The target was an SMI1/KNR4 family protein from Flavobacteriaceae.

Target sequence: MEHIRKIIFKLGQTELTKALKKKKDNNFDYKKYIISNNLKLSDEYIYLSNEYGYNQFNEDIVFKSLDKLPITGDDNLCPIGIIYGWGKGENSLQKNRKIFLDQIPENYFVFAEGLPGDQLCINQIDQKIYYWYHESLENEGLYLVANSLLDFFKSLHLNPNS

Starting nanobody, numbered sequentially rather than by an antibody scheme: QVQLQESGGGLVQAGGSLRLSCAAAGRTFSLFVMGWFRQAPGKEREFVGTMLLKSGTTYYADSVKGRFIISRDNAKNTVYLQMNSLKPEDTAVYYCAAAEFNTFSARFMDYWGQGTQVTVSS

A model of the two together, with the target as the first chain:
């Protein structure tokens, strides 16, 4: 938990993250939602998702995926968009989970946007991070990005091509 | 308080080229990303491509990679979409969009233009 906070601060998102906390819906009972839907999320993720609400980066931030993604170039760097948070709006975790419920296997918990239509997910069985490519056929569109939430956040960096 | 205006749409033969322009007015210094979406009749609005204004980095949908190029005029608040090797399936209303933060989804864009029609005849 402390390491993920430090990584987010080092990326310069602290000021944007502070501004985005204003859009957090403090009235949403995320604990009830987790229990009611039998979600298997790590304590690290639950802490992160509750502390920051949704997050928008004010820098060109990329991650490097373990698997080659179909939409990346030779460096396999992919931008990250909004990290969803608990609440009611279009950027909420429960809204985006509902949107993709019948497209992404249920054990994958959607938590952030990739490139348009694509999603970043936590596999609730192994707690690893996957990229879902929305133009894939059936269950073939899930690519291993990182072996843990901590490893994923450690991989985030300023786009070297910016 | 940003206004976007597209121009440059029209009728073009398959294999041809067309350049769209999107002029931004107002508090344009607040913009982080500008890009293009399109909507064909009876279909949902689809991502075409974006430019991150700080770095100039561009991202494209697979269906247009290598054919479409997003650029901007450094002296103007204008972003362009150069469309080459046009196909009938590129026929759509093209929308300029912008956001004050990094996003790639239509649902999260802060500002939209009114759209310009592009028709590609076979």
């Amino acid at each position: 938990m402390e390491h993920i906070r430090k990584i987010i601060f080092k990326l310069g998102q602290t000021e944007l993250t502070k501004a985005l906390k204003k859009k957090k819906d403090n009235n949403f009972d995320y604990k009830k939602y987790i229990i009611s839907n039998n979600l298997k999320l790590s304590d690290e993720y639950i802490y992160l998702s509750n502390e920051y609400g949704y997050n928008q980066f004010n820098e060109d931030i990329v991650f490097k995926s373990l698997d080659k993604l179909p939409i990346t170039g030779d460096d396999n760097l992919c931008p990250i968009g909004i990290i969803y948070g608990w609440g009611k709006g279009e950027n909420s975790l429960q809204k985006n989970r509902k949107i993709f419920l019948d497209q992404i296997p249920e054990n994958y918990f959607v938590f952030a946007e990739g490139l348009p239509g694509d999603q970043l997910c936590i596999n609730q069985i192994d707690q690893k991070i996957y990229y879902w490519y929305h133009e894939s056929l059936e269950n073939e569109g899930l690519y291993l990005v990182a072996n843990s939430l901590l490893d994923f956040f450690k991989s985030l960096h300023l786009n070297p091509n910016s | 308080q940003v206004q976007l205006q597209e121009s440059g749409g029209g009728l073009v033969q398959a294999g041809g080229s067309l350049r769209l322009s999107c002029a931004a007015a107002g508090r344009t210094f607040s913009l982080f990303v500008m890009g293009w979406f399109r909507q064909a009749p009876g279909k949902e609005r689809e991502f075409v491509g974006t430019m991150l204004l700080k770095s100039g980095t561009t991202y494209y949908a697979d269906s247009v990679k290598g054919r479409f190029i997003i650029s901007r005029d450094n002296a103007k608040n204008t972003v362009y979409l150069q469309m080459n090797s046009l196909k009938p399936e590129d026929t759509a209303v093209y929308y300029c969009a912008a956001a004050e933060f990094n996003t790639f989804s239509a649902r999260f864009m802060d500002y939209w233009g009114q759209g310009t029609q592009v028709t590609v005849s076979s």

All structures, and all gains, losses and neutral effects, were computed rather than measured.

## Mutant 1: T103I

With T103I applied to CDR3, predicted binding to the target was greatly reduced. Binder T103 had hydrogen-bonded to target E113, and the mutant could not be placed reliably on the target. Isoleucine both removed the hydroxyl and added bulk, so crowding was a possible cause, although this mutant could not separate the two effects. The starting design remained the running best.

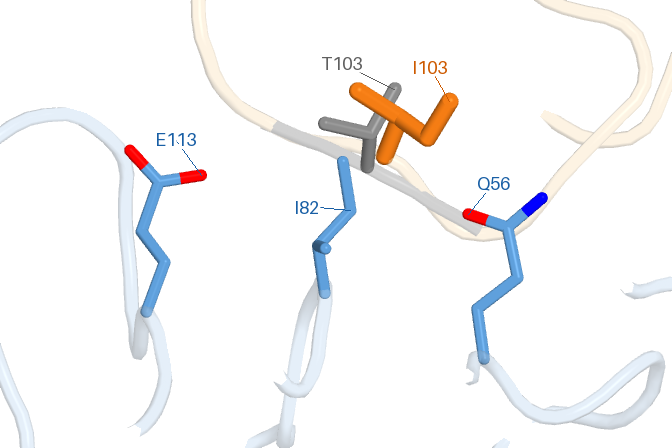
T103I is shown near target Q56, I82 and E113, with the old side chain in gray, the new one in orange and target residues in blue. Dashes in these pictures mark polar contacts in a single prediction; a bond that most other predictions lack is treated as absent in the text.

## Mutant 2: F108I

The binder was modified through F108I, and its predicted affinity fell sharply. In CDR3, F108 had lain against target I82, Y84, E90, N91 and E113. No credible complex emerged with isoleucine, which suggested that a smaller, branched side chain could not cover the surface spanned by the flat ring. F108 was kept.

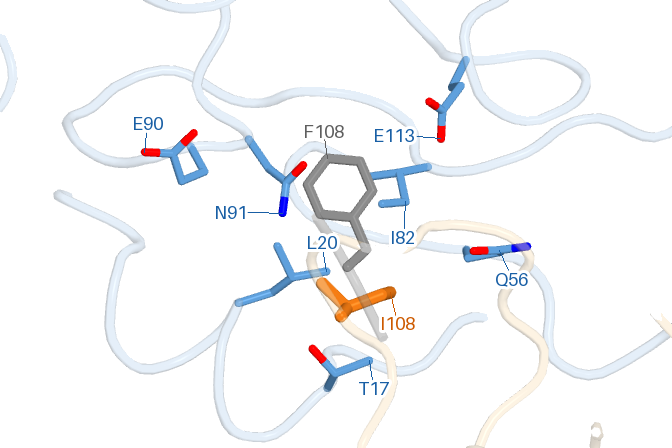
F108I is shown with target residues including I82, E90, N91 and E113.

## Mutant 3: F101K

When F101K was engineered into CDR3, the binder became a tighter predicted partner for the target. Phenylalanine had touched target Q56 and I82, whereas lysine retained only I82, and binder R107 lost its salt bridge to target E90. These losses did not explain the gain. Lysine may have suited the generally acidic binding site while its hydrocarbon stem still met I82, but it formed no salt bridge. The F101K mutant became the running best.

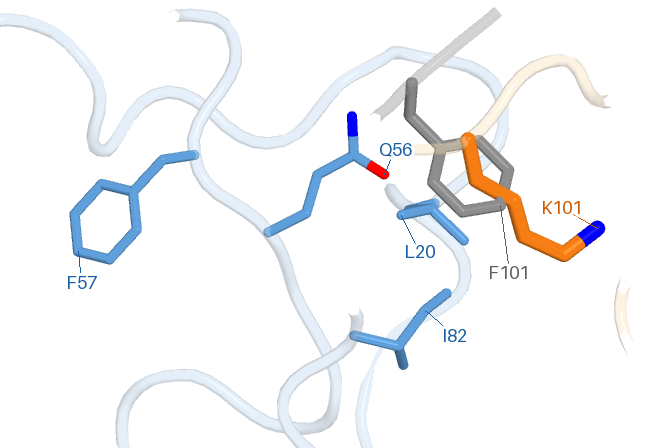
F101K is shown with target L20, Q56, F57 and I82.

## Mutant 4: F32I

The F32I mutant was built from the running best and was predicted to be much the weaker binder. The ring of F32, in CDR1, had rested on target N58, and with isoleucine the binding mode became uncertain. In this sequence background, the ring may have helped to seat the binding loops. The mutation was not retained.

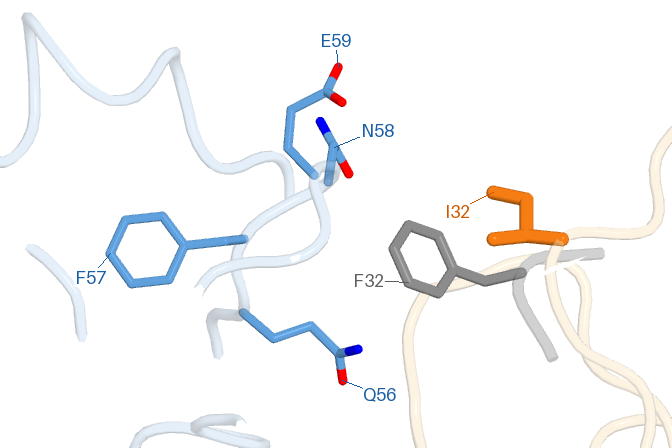
F32I is shown with target Q56, F57, N58 and E59.

## Mutant 5: F32I, N102Q, T103S and M109L

Together, F32I, N102Q, T103S and M109L rendered the binder far less potent in predicted binding than the running best. Binder F32 had contacted target N58. In CDR3, N102 had lain against target Q56 and used its backbone to hydrogen-bond to Q56 and I82, T103 had touched target I82 and bonded to E113, and M109 had made no persistent contact.

The mutant yielded no dependable complex. F32I had been damaging alone and may have contributed, but the other effects could not be separated. The set was discarded.

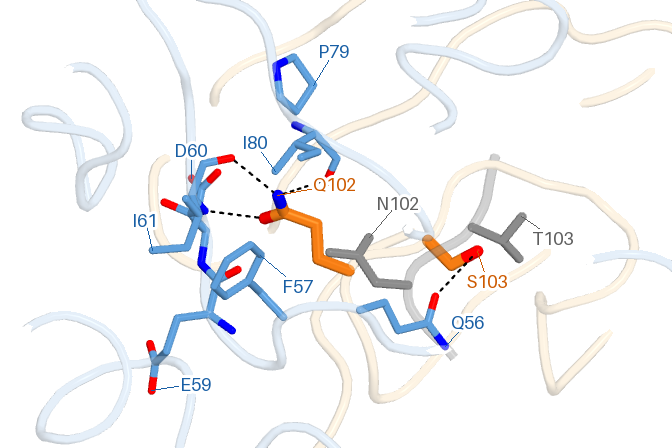
N102Q and T103S are shown with target residues including Q56, F57, I61 and I80.

## Mutant 6: L52P, T103L, S105R and F108V

The computed verdict on L52P, T103L, S105R and F108V was greatly reduced binding. In CDR2, L52 had leaned on target D60. Binder T103 and S105 had both hydrogen-bonded to target E113, while binder F108 had covered E113 and nearby Y84, E90 and N91. The mutant had no well-defined position on the target. Larger side chains around E113, loss of the ring and a backbone constrained by proline were all plausible causes, none of them isolated. The running best was unchanged.

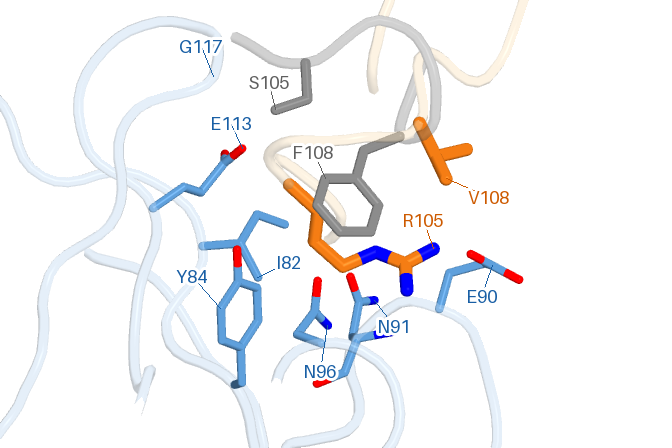
F108V and S105R are overlaid on the earlier design's pose, near target residues including Y84, E90, N91 and E113.

## Mutant 7: T57S

With T57S applied to CDR2, predicted binding was essentially maintained. Serine preserved the hydrogen bond that threonine had made to target D60, so the threonine methyl group appeared to add little. With no clear gain, the running best kept T57.

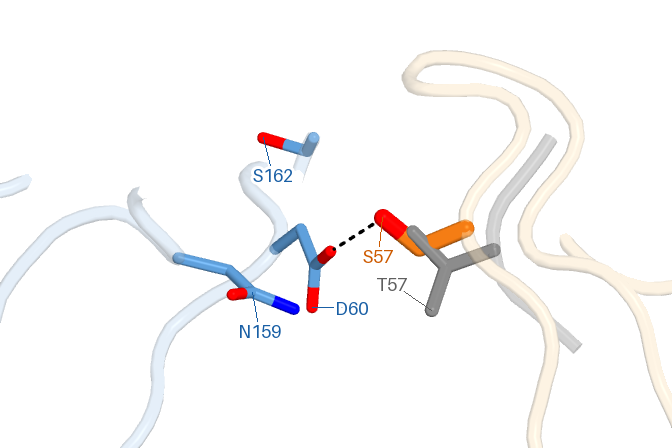
T57S is shown with target D60, N159 and S162.

## Mutant 8: F108T

The binder was altered through F108T, and its computed affinity fell steeply. The ring had contacted target Y84, E90, N91 and E113, and no trustworthy arrangement was found with threonine. Both a hydrophobic and a polar replacement had now fared badly, which pointed to a need for the size and flat shape of phenylalanine. The mutation was dropped.

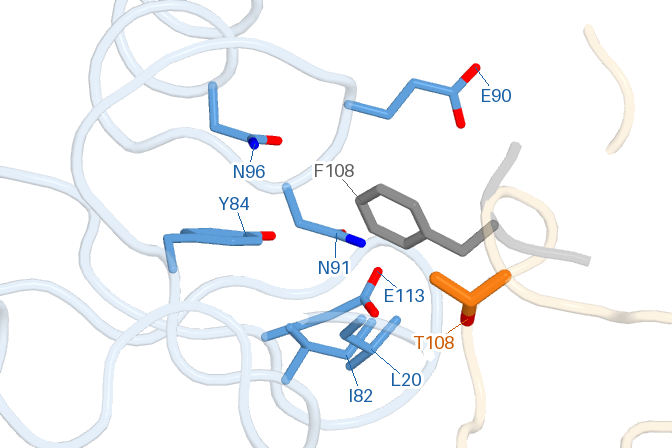
F108T is shown with target residues including I82, Y84, E90, N91 and E113.

## Mutant 9: N102Q

When N102Q was engineered into the binder, the target was predicted to find it an about equally tight partner. The contacts nevertheless shifted. Asparagine had engaged target Q56 and I82, whereas glutamine lay against target F57, paired with it backbone to backbone, and reached the backbones of target I61 and I80 with side-chain hydrogen bonds. Binder F32 also gained contact with target E59, and binder K101 with target Q56. The new interactions apparently offset the old ones, and the running best kept N102.

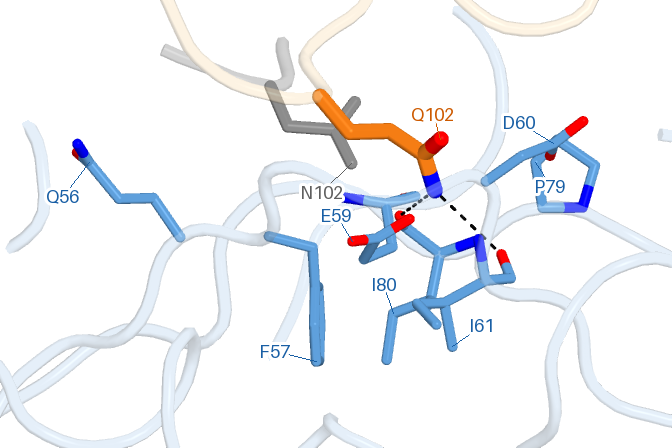
N102Q is shown with target residues including Q56, F57, I61 and I80.

## Mutant 10: T57D

The T57D mutant was built from the running best and was, by prediction, by far the weaker binder. Threonine had hydrogen-bonded to target D60, and the aspartate mutant could not be positioned with confidence. Because serine had been tolerated, the likely cause was the exchange of a hydrogen-bond donor for a negative charge beside the D60 carboxylate. The mutation was rejected.

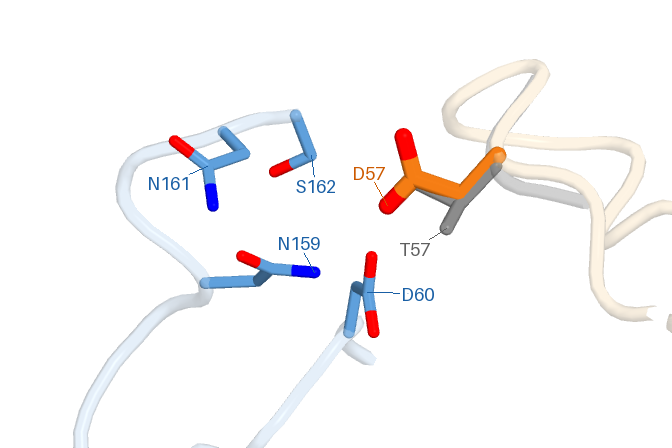
T57D is overlaid on the earlier design's pose, near target D60, N159, N161 and S162.

## Mutant 11: L52A, Y59F, F104A and R107Y

Relative to the running best, L52A, Y59F, F104A and R107Y left the binder much less potent in modelled binding. In CDR2, L52 had touched target D60, and Y59 had bonded to D60 while resting on target P79 and L115. In CDR3, F104 had covered target P79, L115 and P116, and R107 had hydrogen-bonded to target N96. No convincing complex remained. The set removed nonpolar bulk and altered hydrogen-bonding groups at once, so no single mutation could be blamed. None was carried forward.

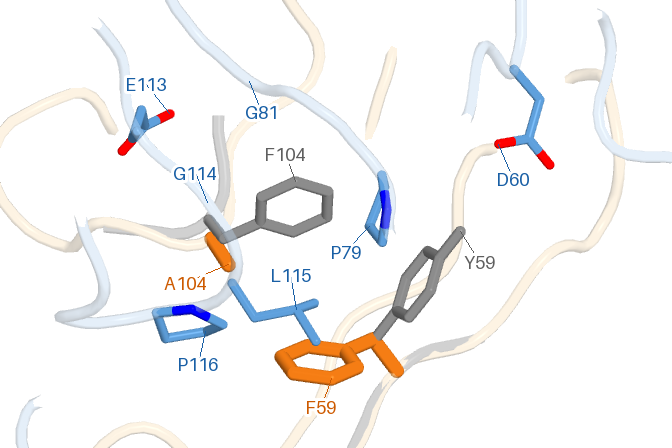
Y59F and F104A are overlaid on the earlier design's pose, near target residues including D60, P79, L115 and P116.

## Mutant 12: L52M

The verdict on L52M was roughly unchanged predicted binding. Methionine lay against target D60 as leucine had, suggesting that this CDR2 contact accepted nonpolar side chains of similar size but different shape. L52 was kept.

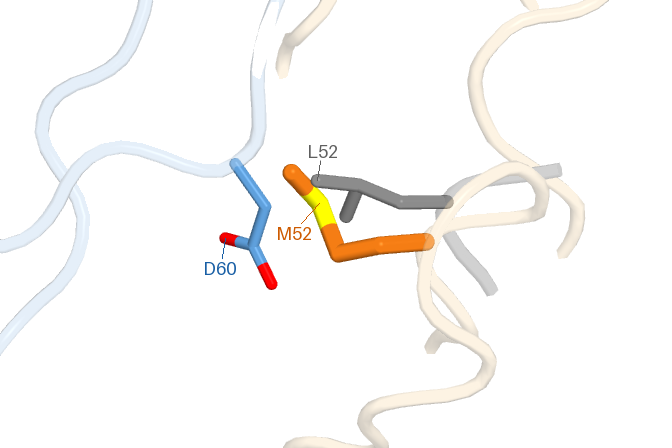
L52M is shown with target D60.

## Mutant 13: F104Y

With F104Y applied, binding was predicted to be reduced. Tyrosine retained the contacts of phenylalanine with target P79 and P116 but lost that with L115. Its hydroxyl gained no hydrogen bond and may have displaced the ring on this largely nonpolar patch. The running best kept F104.

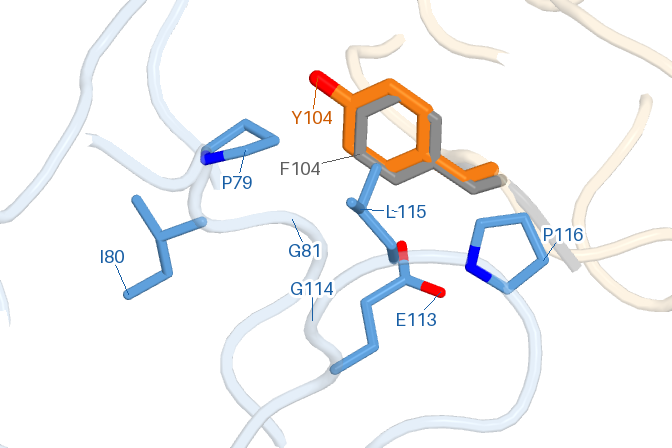
F104Y is shown with target residues including P79, G81, L115 and P116.

## Mutant 14: S55F

The binder was modified through S55F in CDR2, and its expected affinity held about steady. Serine had touched and hydrogen-bonded to target D60, whereas phenylalanine lay across E59 and D60 without that bond. Binder K54 lost its packing and salt bridge with target E59, while binder D62 and F104 gained contacts with target I71 and G81, respectively. Added packing seemed to balance the lost polar interactions, and the mutation was not adopted.

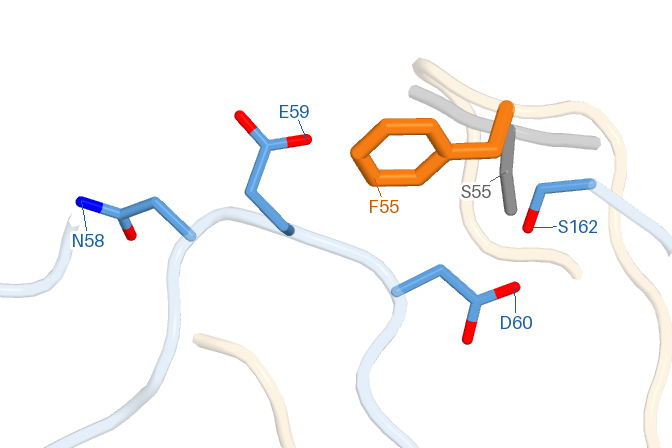
S55F is shown with target N58, E59, D60 and S162.

## Mutant 15: F32I, T57S, N102Q and T103A

When F32I, T57S, N102Q and T103A were engineered in together, the target gained a tighter predicted partner. Binder I32 kept the contact with target N58. Binder S57 hydrogen-bonded to target N159 instead of D60, and binder Y59 also lost its bond to D60. Binder Q102 traded target Q56 and I82 for packing against F57 and D60 and hydrogen bonds to the backbones of F57, I61 and I80. Binder A103 still touched target I82 but gave up the bond to E113. Nearby, binder K101 gained contact with target Q56, and binder F104 with target G81 and E113.

Individually, F32I had been strongly unfavorable and T57S and N102Q neutral, so the effects appeared to depend on context. The small alanine may have let CDR3 settle more closely, consistent with the poor result for isoleucine at 103, and the hydroxyl there was evidently dispensable. However, T103A was never tested alone, and a related set containing T103S had fared badly, so the gain belonged to the combination. All four mutations joined F101K in the running best.

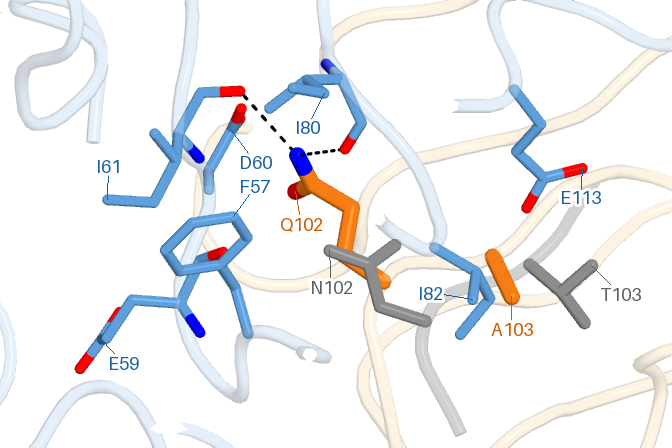
N102Q and T103A are shown with target residues including F57, I61, I80, I82 and E113.

## Mutant 16: F104Y

The F104Y mutant was rebuilt from the new running best and was computed to be much the weaker binder. Tyrosine remained against target P79, G81 and P116, but lost the packing with L115 and E113 and the backbone hydrogen bond to E113. Binder F108 lost target N91, while binder R107 gained a bond to the backbone of target E90. Tyrosine had thus lost L115 in both backgrounds, supporting the inference that the patch accommodated its hydroxyl poorly. F104 was again retained.

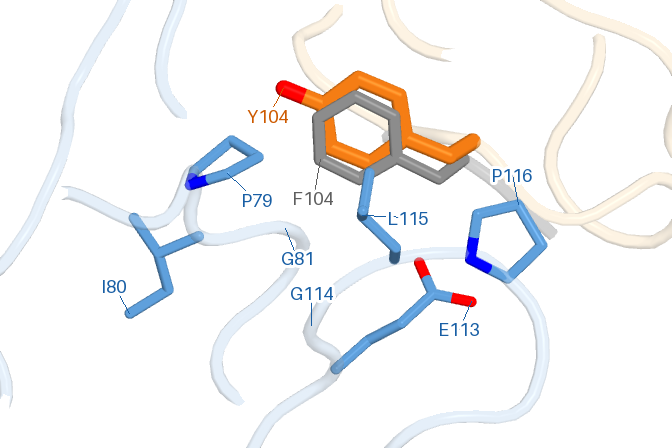
F104Y is shown with target residues including P79, G81, E113, L115 and P116.

## Mutant 17: I32F, V33A, K101F and Q102L

In combination, I32F, V33A, K101F and Q102L rendered the binder far less potent in predicted binding. Binder F32 touched target E59 as well as N58, and position 33 made no lasting contact as either residue. Binder F101 kept target Q56 but lost I82. Binder L102 retained its interactions with target F57 and gained a backbone bond to Q56, but lost the D60 contact and the bonds to I61 and I80.

Elsewhere, binder S57, A103 and F104 lost a bond to target N159, packing with I82 and packing with E113, respectively, although binder Y59 and R107 gained bonds to target D60 and E90. Leucine's lack of an amide and the reversal of the favorable F101K were plausible contributors, but neither was isolated here. The set was discarded.

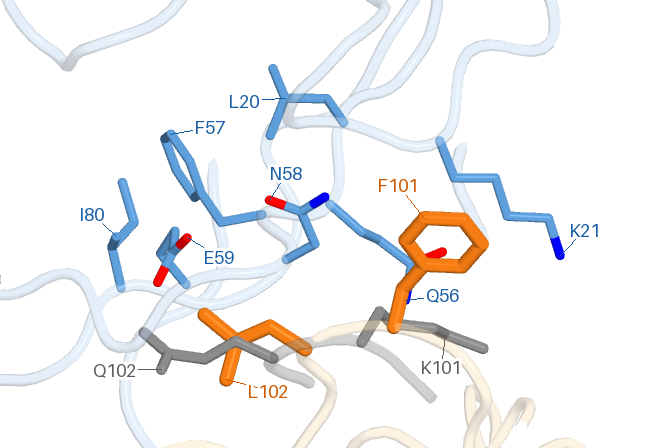
Q102L and K101F are shown with target residues including Q56, F57, N58 and I80.

## Mutant 18: R107L

The predicted verdict on R107L was sharply reduced binding. Arginine had formed a salt bridge with target E90 and a hydrogen bond with N96, whereas leucine merely rested against E90. Binder L52 gained contact with target P79, and binder F104 lost its packing with target E113. This polar part of the target probably favored a long, positively charged hydrogen-bond donor. R107 was kept.

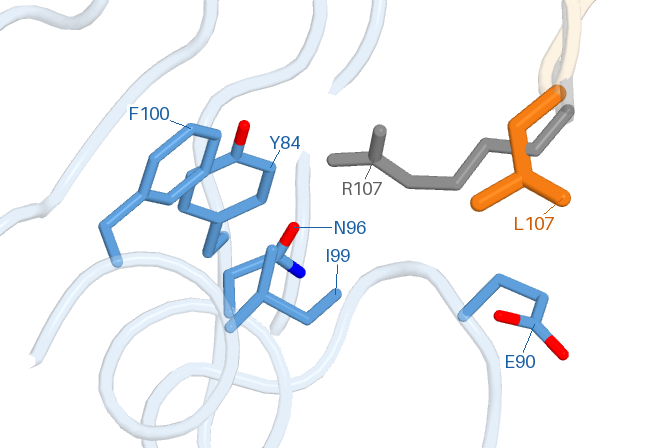
R107L is shown with target Y84, E90, N96, I99 and F100.

## Final design

The best design overall was mutant 15, which carried F32I, T57S, F101K, N102Q and T103A. It was predicted to bind far better than the starting nanobody, although confidence in its modelled interface was only moderate.

Final sequence: QVQLQESGGGLVQAGGSLRLSCAAAGRTFSLIVMGWFRQAPGKEREFVGTMLLKSGSTYYADSVKGRFIISRDNAKNTVYLQMNSLKPEDTAVYYCAAAEKQAFSARFMDYWGQGTQVTVSS

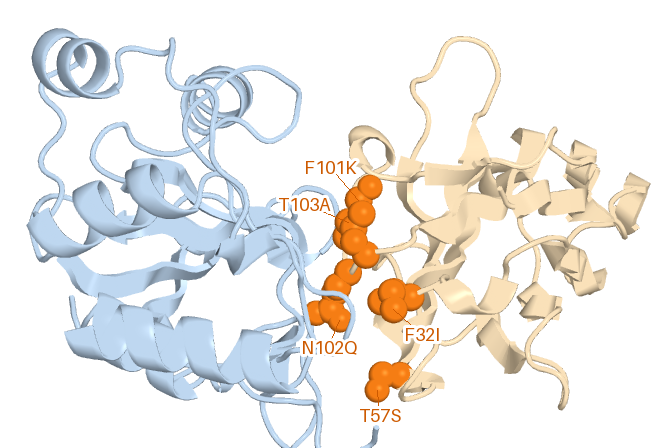
The whole final complex is shown with the target in pale blue, the binder in pale orange and the side chains that differ from the start as orange spheres.

## What the predictions favored

The predictions favored an interface carried mainly by CDR3. Binder F104 covered the nonpolar patch of target P79, L115 and P116, binder F108 spanned target I82, Y84, E90, N91 and E113, and binder R107 engaged target E90 and N96. Lysine was preferred to phenylalanine at 101. The best combination paired glutamine at 102, whose amide reached the target backbone, with a small alanine at 103, and it kept S105 bonded to target E113.

CDR2 was more permissive around the acidic target residues E59 and D60. It accepted leucine or methionine at 52, serine or phenylalanine at 55, and a small hydroxyl-bearing side chain at 57. In CDR1, isoleucine at 32 was tolerated only alongside the other mutations of the final design.

The changes to avoid, according to the predictions, were a negative charge at binder position 57, a bulky side chain at 103, a ring hydroxyl at 104, a nonpolar replacement for arginine at 107, and a smaller, branched side chain in place of the ring at 108.